# Minibinder mutations against a Sphingomonas DUF6265 family protein

The target is a DUF6265 family protein from Sphingomonas.

Target sequence: MIGRGIGYGIALAAGAIMLGGAAPGQEYEQEGTALPGWMAGDWCTAGPADNRTCEHWSRPAGGMMLGASHELRQGSTRSFEYMRIVMENGVPVFSAQLNGRPPTAFKGAADGAGIRFVNEGHDYPQQVRYWREGDELVAEIALKDGTKPNRWRFVRQPR

Starting minibinder: MKSKVELSLEKILELVESSENPLEKYLKVLEALDELADNNMDDEKFTRSIYYSAIYLYNKIYDFVEEGVDPEKQDEFLESVKEDIEDMIEKVRR

The predicted pose of the binder on its target:
């Protein structure tokens, strides 16, 4: 079946007004940044169930959080990501394996009340940010200077 | 020999540069970007280097269309779209 991009774009653009909201404040560097337990849960973008992205994050345990992302397009899987956040020498490290490919790793630091993961050597994205806005989880990817941002706005799902 | 991804991106660039009605053009570009993703998620170079850039471009175009394809912003927007596609082509050629 030829792809129906409109459905895909609507799910991804659920936060078409992605600007605004309580972006994290001035970042400060701090050793021993904790694993972001506030990310734990089951989360989905708005839109119909057959045309949205959902993420799962486990609670912190054993110095690790396990994650998975699953993108549906008109009932079919477009992509999935296996993810983890692992404490390495006091630094949380985010790793993502898009469709099970070798991981790309990003080093984390506190970002106001959220967290920012950076890999300056990657083409795009060079940073991944997560934060909460009320009951929602926001994920953003961008270049390291914050340009070319792309955001997903996730609503917590029942258990 | 050009990869499937490079050929697809070149066709998208040609579509962007066409003189078609802007709304129809951008809707076709959105469809082409969606097909690019659907057809290449098993390509390592695509998933590593291109996919998230293509998603960024898709969402940017989608927002512009949703805002009504503002004629006062069309020249600047079109140039930004061309630059994004040219950047992806350069990454594929590496």
């Amino acid at each position: 079946m030829i792809g129906r991009g409109i459905g895909y774009g609507i799910a991804l653009a659920a936060g078409a007004i992605m600007l605004g909201g309580a972006a994290p404040g001035q970042e400060y560097e701090q050793e021993g940044t904790a694993l972001p337990g506030w990310m734990a849960g089951d989360w989905c973008t708005a839109g119909p169930a057959d045309n949205r992205t959902c993420e799962h994050w486990s609670r912190p345990a054993g110095g690790m959080m396990l994650g998975a992302s699953h993108e549906l397009r008109q009932g079919s899987t477009r992509s999935f990501e296996y993810m983890r956040i692992v404490m390495e020498n006091g630094v949380p490290v985010f790793s993502a394996q898009l469709n099970g490919r070798p991981p790309t790793a990003f080093k984390g630091a506190a970002d106001g009340a959220g967290i920012r993961f950076v890999n300056e050597g990657h083409d795009y994205p060079q940073q991944v940010r997560y934060w909460r806005e009320g009951d929602e989880l926001v994920a953003e990817i961008a270049l390291k200077d914050g340009t070319k941002p792309n955001r997903w706005r996730f609503v917590r799902q029942p258990r | 020999m050009k990869s499937k991804v490079e050929l697809s991106l070149e066709k998208i660039l040609e579509l962007v540069e066409s003189s078609e009605n802007p709304l129809e053009k951008y809707l076709k570009v959105l469809e082409a970007l969606d097909e690019l993703a659907d057809n290449n998620m098993d390509d390592e170079k695509f998933t590593r280097s291109i996919y998230y850039s293509a998603i960024y471009l898709y969402n940017k175009i989608y927002d512009f269309v949703e805002e009504g394809v503002d004629p006062e912003k069309q020249d600047e927007f079109l140039e930004s779209v061309k630059e994004d596609i040219e950047d992806m082509i350069e990454k594929v050629r590496r």

All structures and binding effects here are model predictions, not experimental findings.

## Y51N

Y51N seems to diminish affinity sharply in the predictions, compared with the template (the best design so far, here the starting one). Y51, in the binder's third helix, hydrogen bonds to target E71 and rests against target L98. Asparagine keeps the L98 contact but loses the bond. The binder also shifts, giving up contacts with target R78, R101 and G5. A likely explanation is that tyrosine combines a broad ring with a far-reaching hydroxyl, and a short amide replaces neither.

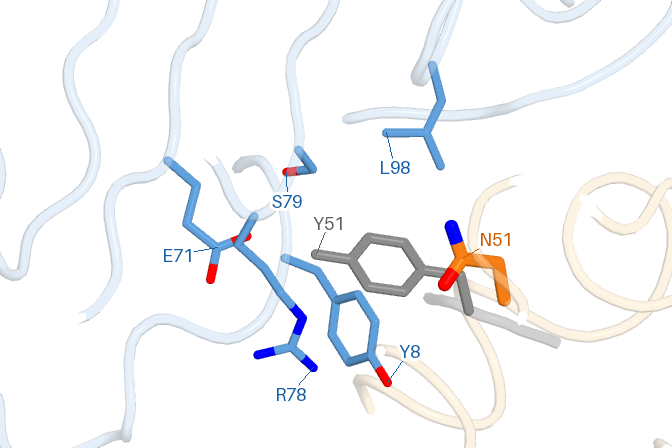
Y51N near target E71, R78, S79 and L98, with the old side chain in gray, the new one in orange and target residues in blue. These views use one predicted model apiece and draw its polar contacts as dashes; only those that persist from model to model count as bonds in the text.

## S49I

The predicted binding outcome for S49I, measured against the template, is a wash. Binder S49, in helix 3, only grazes target D123, and isoleucine finds no stable partner. Binder T47 and Y58 lose their contacts with target R101 and G5 at no apparent cost. The extra hydrophobic bulk seems to have nothing to bury itself against, so serine stays.

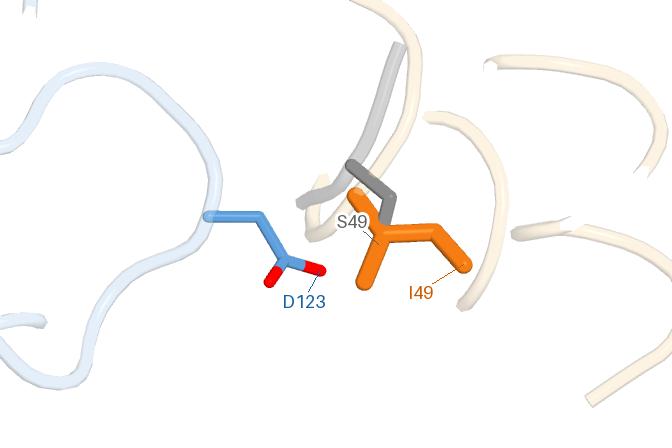
S49I beside target D123.

## D63F

For D63F, the prediction is essentially no change in affinity. Neither aspartate nor phenylalanine at this helix 3 position engages the target consistently, and a ring without a partner has little to offer. Elsewhere, binder R94 gains a salt bridge to target D123, with no overall benefit. The mutation is not kept.

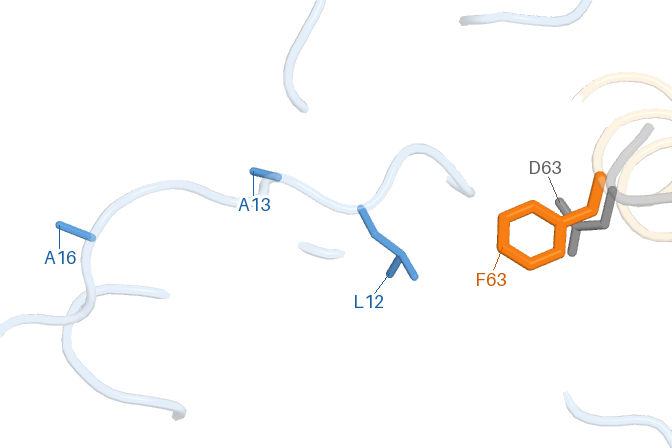
D63F with target L12, A13 and A16.

## E31N

E31N seems to leave predicted affinity intact. This position in binder helix 2 makes no lasting contact with either side chain, which probably explains why its charge is dispensable. Binder M41 picks up a backbone hydrogen bond to target R101, while binder Y58 leaves target G5. The template is unchanged.

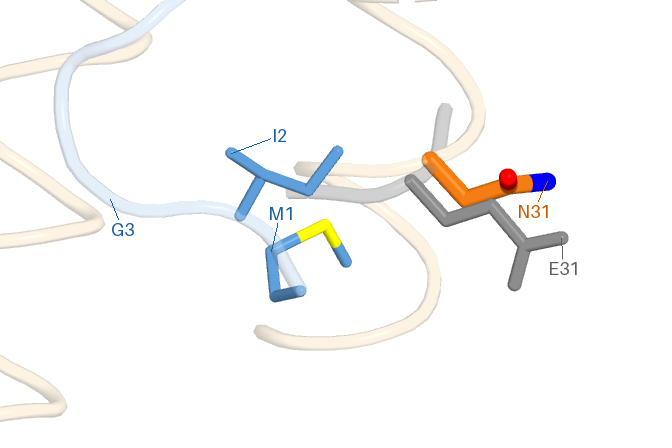
E31N with target M1, I2 and G3.

## D34E+M41K

Next to the template, the modelled result for D34E+M41K is a loss of binding. In binder helix 2, D34 forms a salt bridge with target R78, whereas the longer glutamate pairs with target R73. In the following binder loop, M41 lies against target L98. Lysine trades that hydrophobic contact for backbone-mediated hydrogen bonds with target T77 and N99.

Binder A37 and T47 also let go of target R78 and R101, although the R94 bridge to target D123 appears again. The new polar contacts may not repay the lost packing, but this design cannot separate the two mutations. Both are dropped.

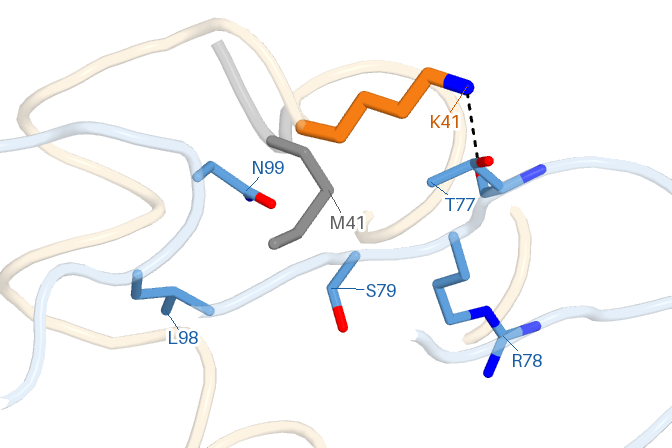
M41K among target T77, R78, S79, L98 and N99.

## D63N

The predicted outcome of D63N is unchanged affinity. The amide removes a charge from binder helix 3 and, like the aspartate, has no regular target partner. Binder R94 again bridges to target D123. As with phenylalanine, position 63 appears to matter little, and the template stands.

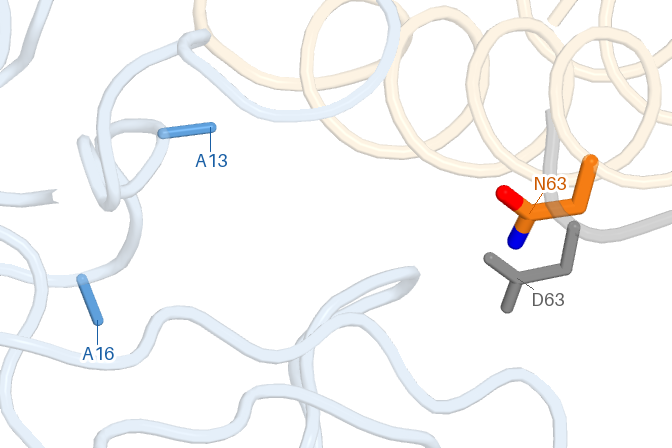
D63N with target A13 and A16.

## N59F

N59F appears to weaken predicted binding. N59, in binder helix 3, hydrogen bonds to N150 on a target strand. Phenylalanine lies against target N150 and I6 but cannot make that bond. Nearby, binder Y62 gains contact with target Y8, and binder Y58 loses target G5. Covering a polar amide with a ring while removing its partner is a plausible cost, so N59 stays.

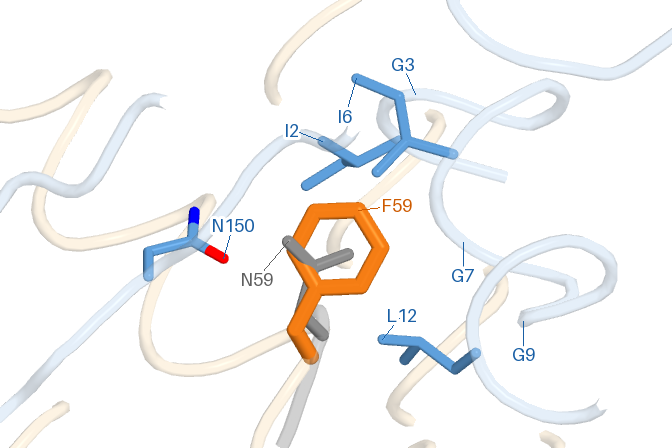
N59F near target I2, G3, I6 and N150.

## Y52K+Y56Q

Compared with the template, Y52K+Y56Q comes out as a large loss in predicted binding. Both tyrosines sit in binder helix 3. Y52 hydrogen bonds to target E81 and nestles among target L98, Y124, P125 and I141, while Y56 leans on target Y124, K148 and P149.

The variant cannot be placed reliably on the target, so its new contacts are unknown. Flexible polar side chains probably cannot cover this largely hydrophobic patch as the rings do, though the blame cannot be divided between them. Both tyrosines remain.

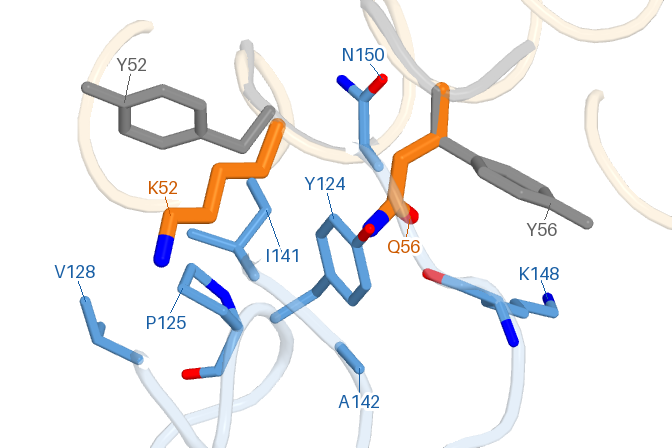
Y52K+Y56Q laid onto the earlier design's pose, with target Y124, P125, I141 and K148.

## D43S

For D43S, the prediction is a large gain in affinity. D43 sits in the loop between binder helices 2 and 3 and only brushes target R101. With serine, both this position and binder M41 make backbone hydrogen bonds to R101, replacing the contacts from binder D42, E44 and T47. M41 also settles against target N99, and binder R48 gains a salt bridge to target E81.

Removing an acid beside an arginine might sound costly, but this aspartate was not forming a salt bridge. The small, neutral serine may let the loop present its backbone better. D43S joins the template.

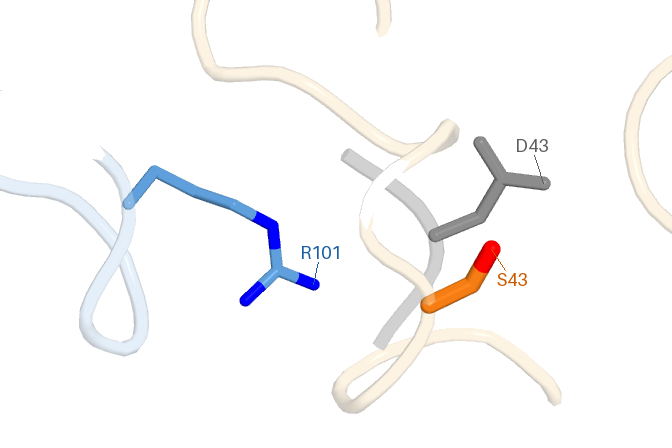
D43S beside target R101.

## K91I

K91I seems to enhance affinity in the model. In binder helix 4, K91 rests against target D123 without a salt bridge, and isoleucine keeps that contact. Binder S49 meanwhile switches its hydrogen bond from target D123 to H122. A compact hydrophobic side chain may seat this edge better than a mobile lysine, but the contacts do not clearly explain the gain. K91I is carried forward.

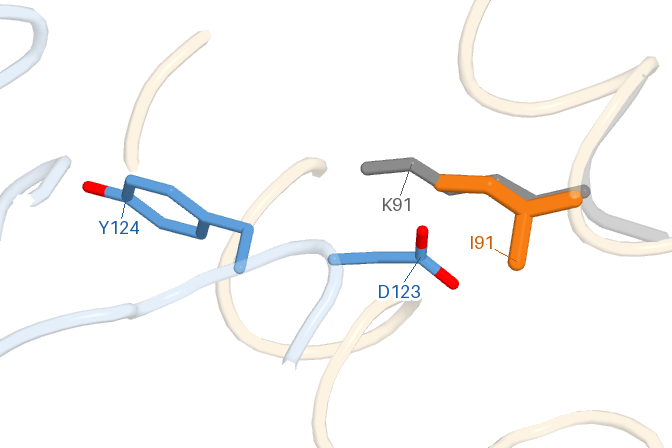
K91I next to target D123 and Y124.

## T47N

Against the updated template, the computed binding outcome for T47N is a draw. Threonine in this binder loop makes only glancing contact with target L98, and asparagine just skims target L98 and R101. Swapping small polar residues at the rim seems to change little, so T47 stays.

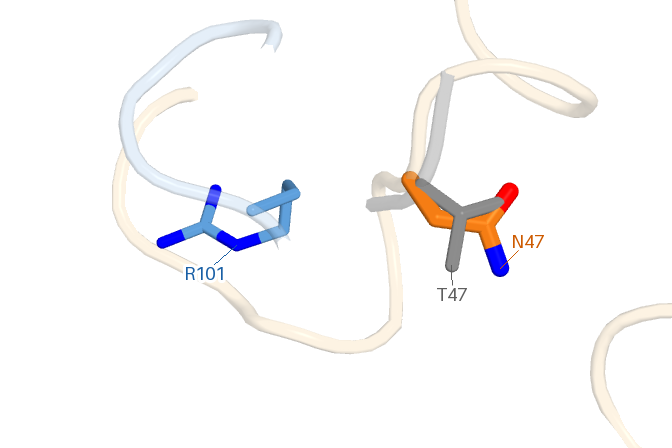
T47N near target R101.

## R48L+I55D

The predicted outcome of R48L+I55D is a gain of affinity. Both positions lie in binder helix 3. R48 forms a salt bridge with target E81 and lies along target A96 and L98. Leucine gives up the bridge and tucks against target L98, T104, F106 and H122, a mostly nonpolar surface that should suit it.

I55 has only faint contact with target R78, N150 and W152, whereas aspartate hydrogen bonds to N150. Binder Y58 also gains contact with target I2. Each mutation plausibly matches its surroundings better, but neither can take the credit alone. Both enter the template.

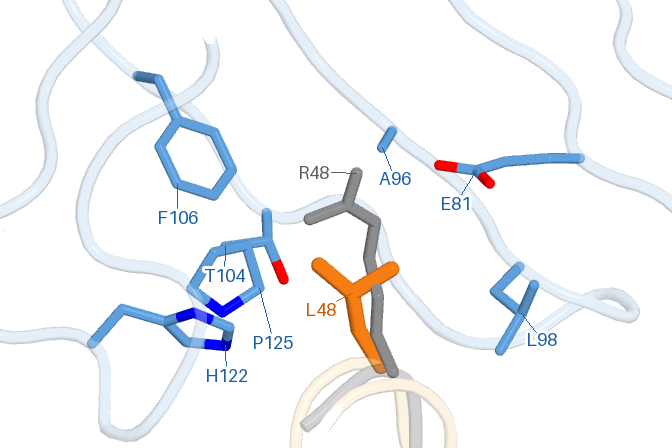
R48L among target E81, A96, L98, T104, F106 and H122.

## D34E

On its own, D34E seems to leave modelled affinity about where it was. The helix 2 salt bridge to target R78 fades to a slight touch. Binder A37 and Y58 lose target R78 and I2, while binder M41 gains target T77. The bridge therefore looks expendable. That casts suspicion on M41K in the earlier pair, although the template has changed since then. D34 stays.

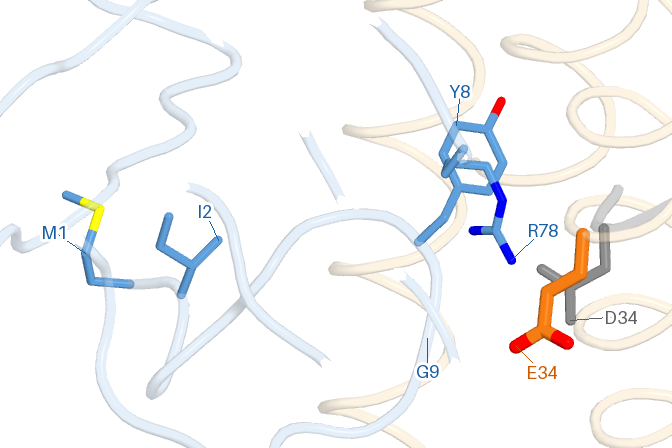
D34E with target M1, I2, Y8 and R78.

## D63S

With the template as the reference, D63S is a wash for predicted binding. By now, D63 in binder helix 3 has a salt bridge to target R4, and serine loses it without finding another partner. Exposed ion pairs often contribute little because water competes for both charges, which may be the case here. The mutation is not adopted.

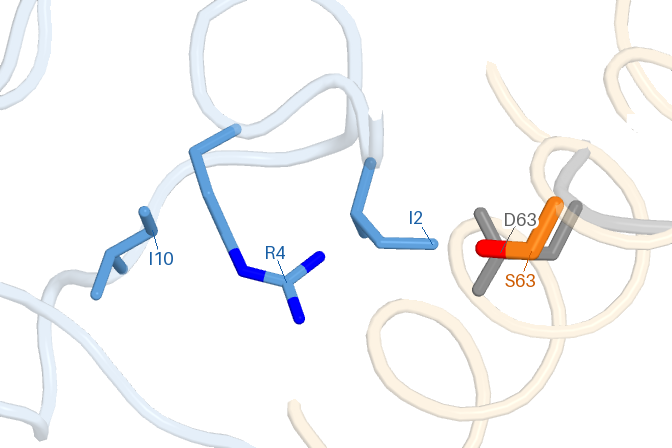
D63S with target I2, R4 and I10.

## D55N

For D55N, the model predicts no real change in affinity. Asparagine preserves the hydrogen bond from binder helix 3 to target N150 and adds contact with target I6. Binder Y58 moves from target I2 to G5. This suggests that position 55 can serve N150 without a negative charge. The template keeps its aspartate.

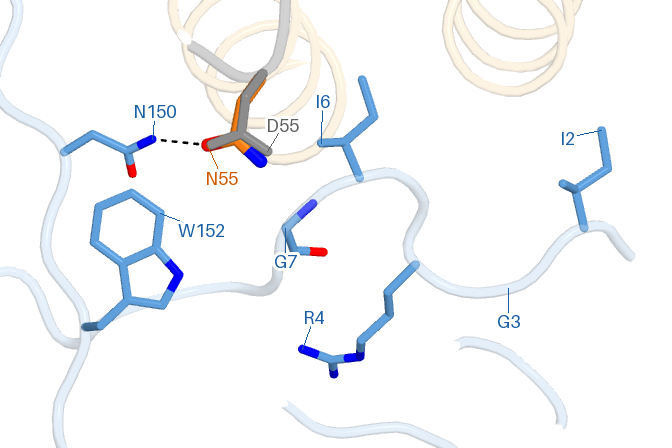
D55N near target I6, N150 and W152.

## E66Q

E66Q appears neutral for predicted affinity. Neither glutamate nor glutamine at this helix 3 position holds on to the target, so the charge probably has no role in binding. Binder Y58 again loses target I2 without evident harm. The template is unchanged.

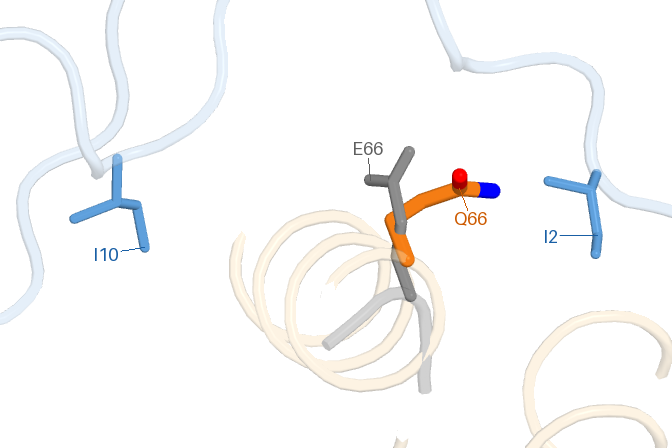
E66Q with target I2 and I10.

## The resulting design

The best design is D43S+R48L+I55D+K91I. It is predicted to bind far better than the starting minibinder, and its interface is modelled with confidence.

Final sequence: MKSKVELSLEKILELVESSENPLEKYLKVLEALDELADNNMDSEKFTLSIYYSADYLYNKIYDFVEEGVDPEKQDEFLESVKEDIEDMIEIVRR

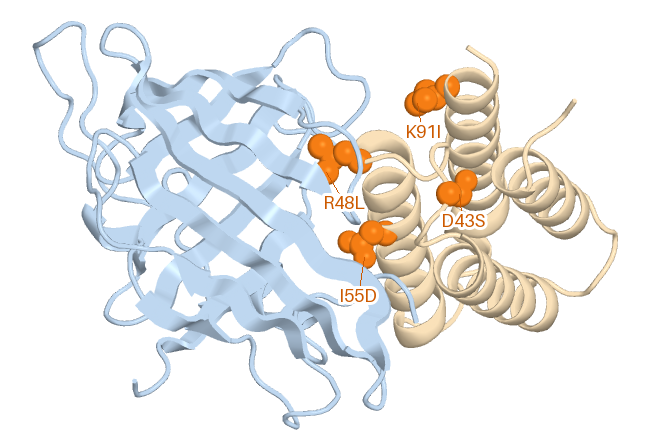
The whole final complex, with the target in pale blue, the binder in pale orange and side chains that differ from the start as orange spheres.

## What this target wants from a binder

The predictions favor an interface built on the tyrosines of binder helix 3. Y51 covers target L98 and hydrogen bonds to target E71 and S79. Y52 bonds to target E81 and fits against target Y124, P125, I141 and W152, with binder Y56 alongside on target Y124 and K148. Polar replacements at 51, or at 52 and 56 together, bring the largest predicted losses.

Around that core, the models favor leucine at binder position 48, facing target L98 and F106, together with a small hydrogen-bonding residue at 55. Aspartate and asparagine serve equally there, joining binder N59 at target N150. They also favor serine at binder position 43, where the loop makes backbone bonds with target R101, and isoleucine at 91, against target D123.

The predictions argue against phenylalanine at binder position 59 and, less certainly, lysine at 41. They show little return from the mutations tried at binder positions 31, 47, 49, 63 and 66, or from preserving the salt bridges at 34 and 63.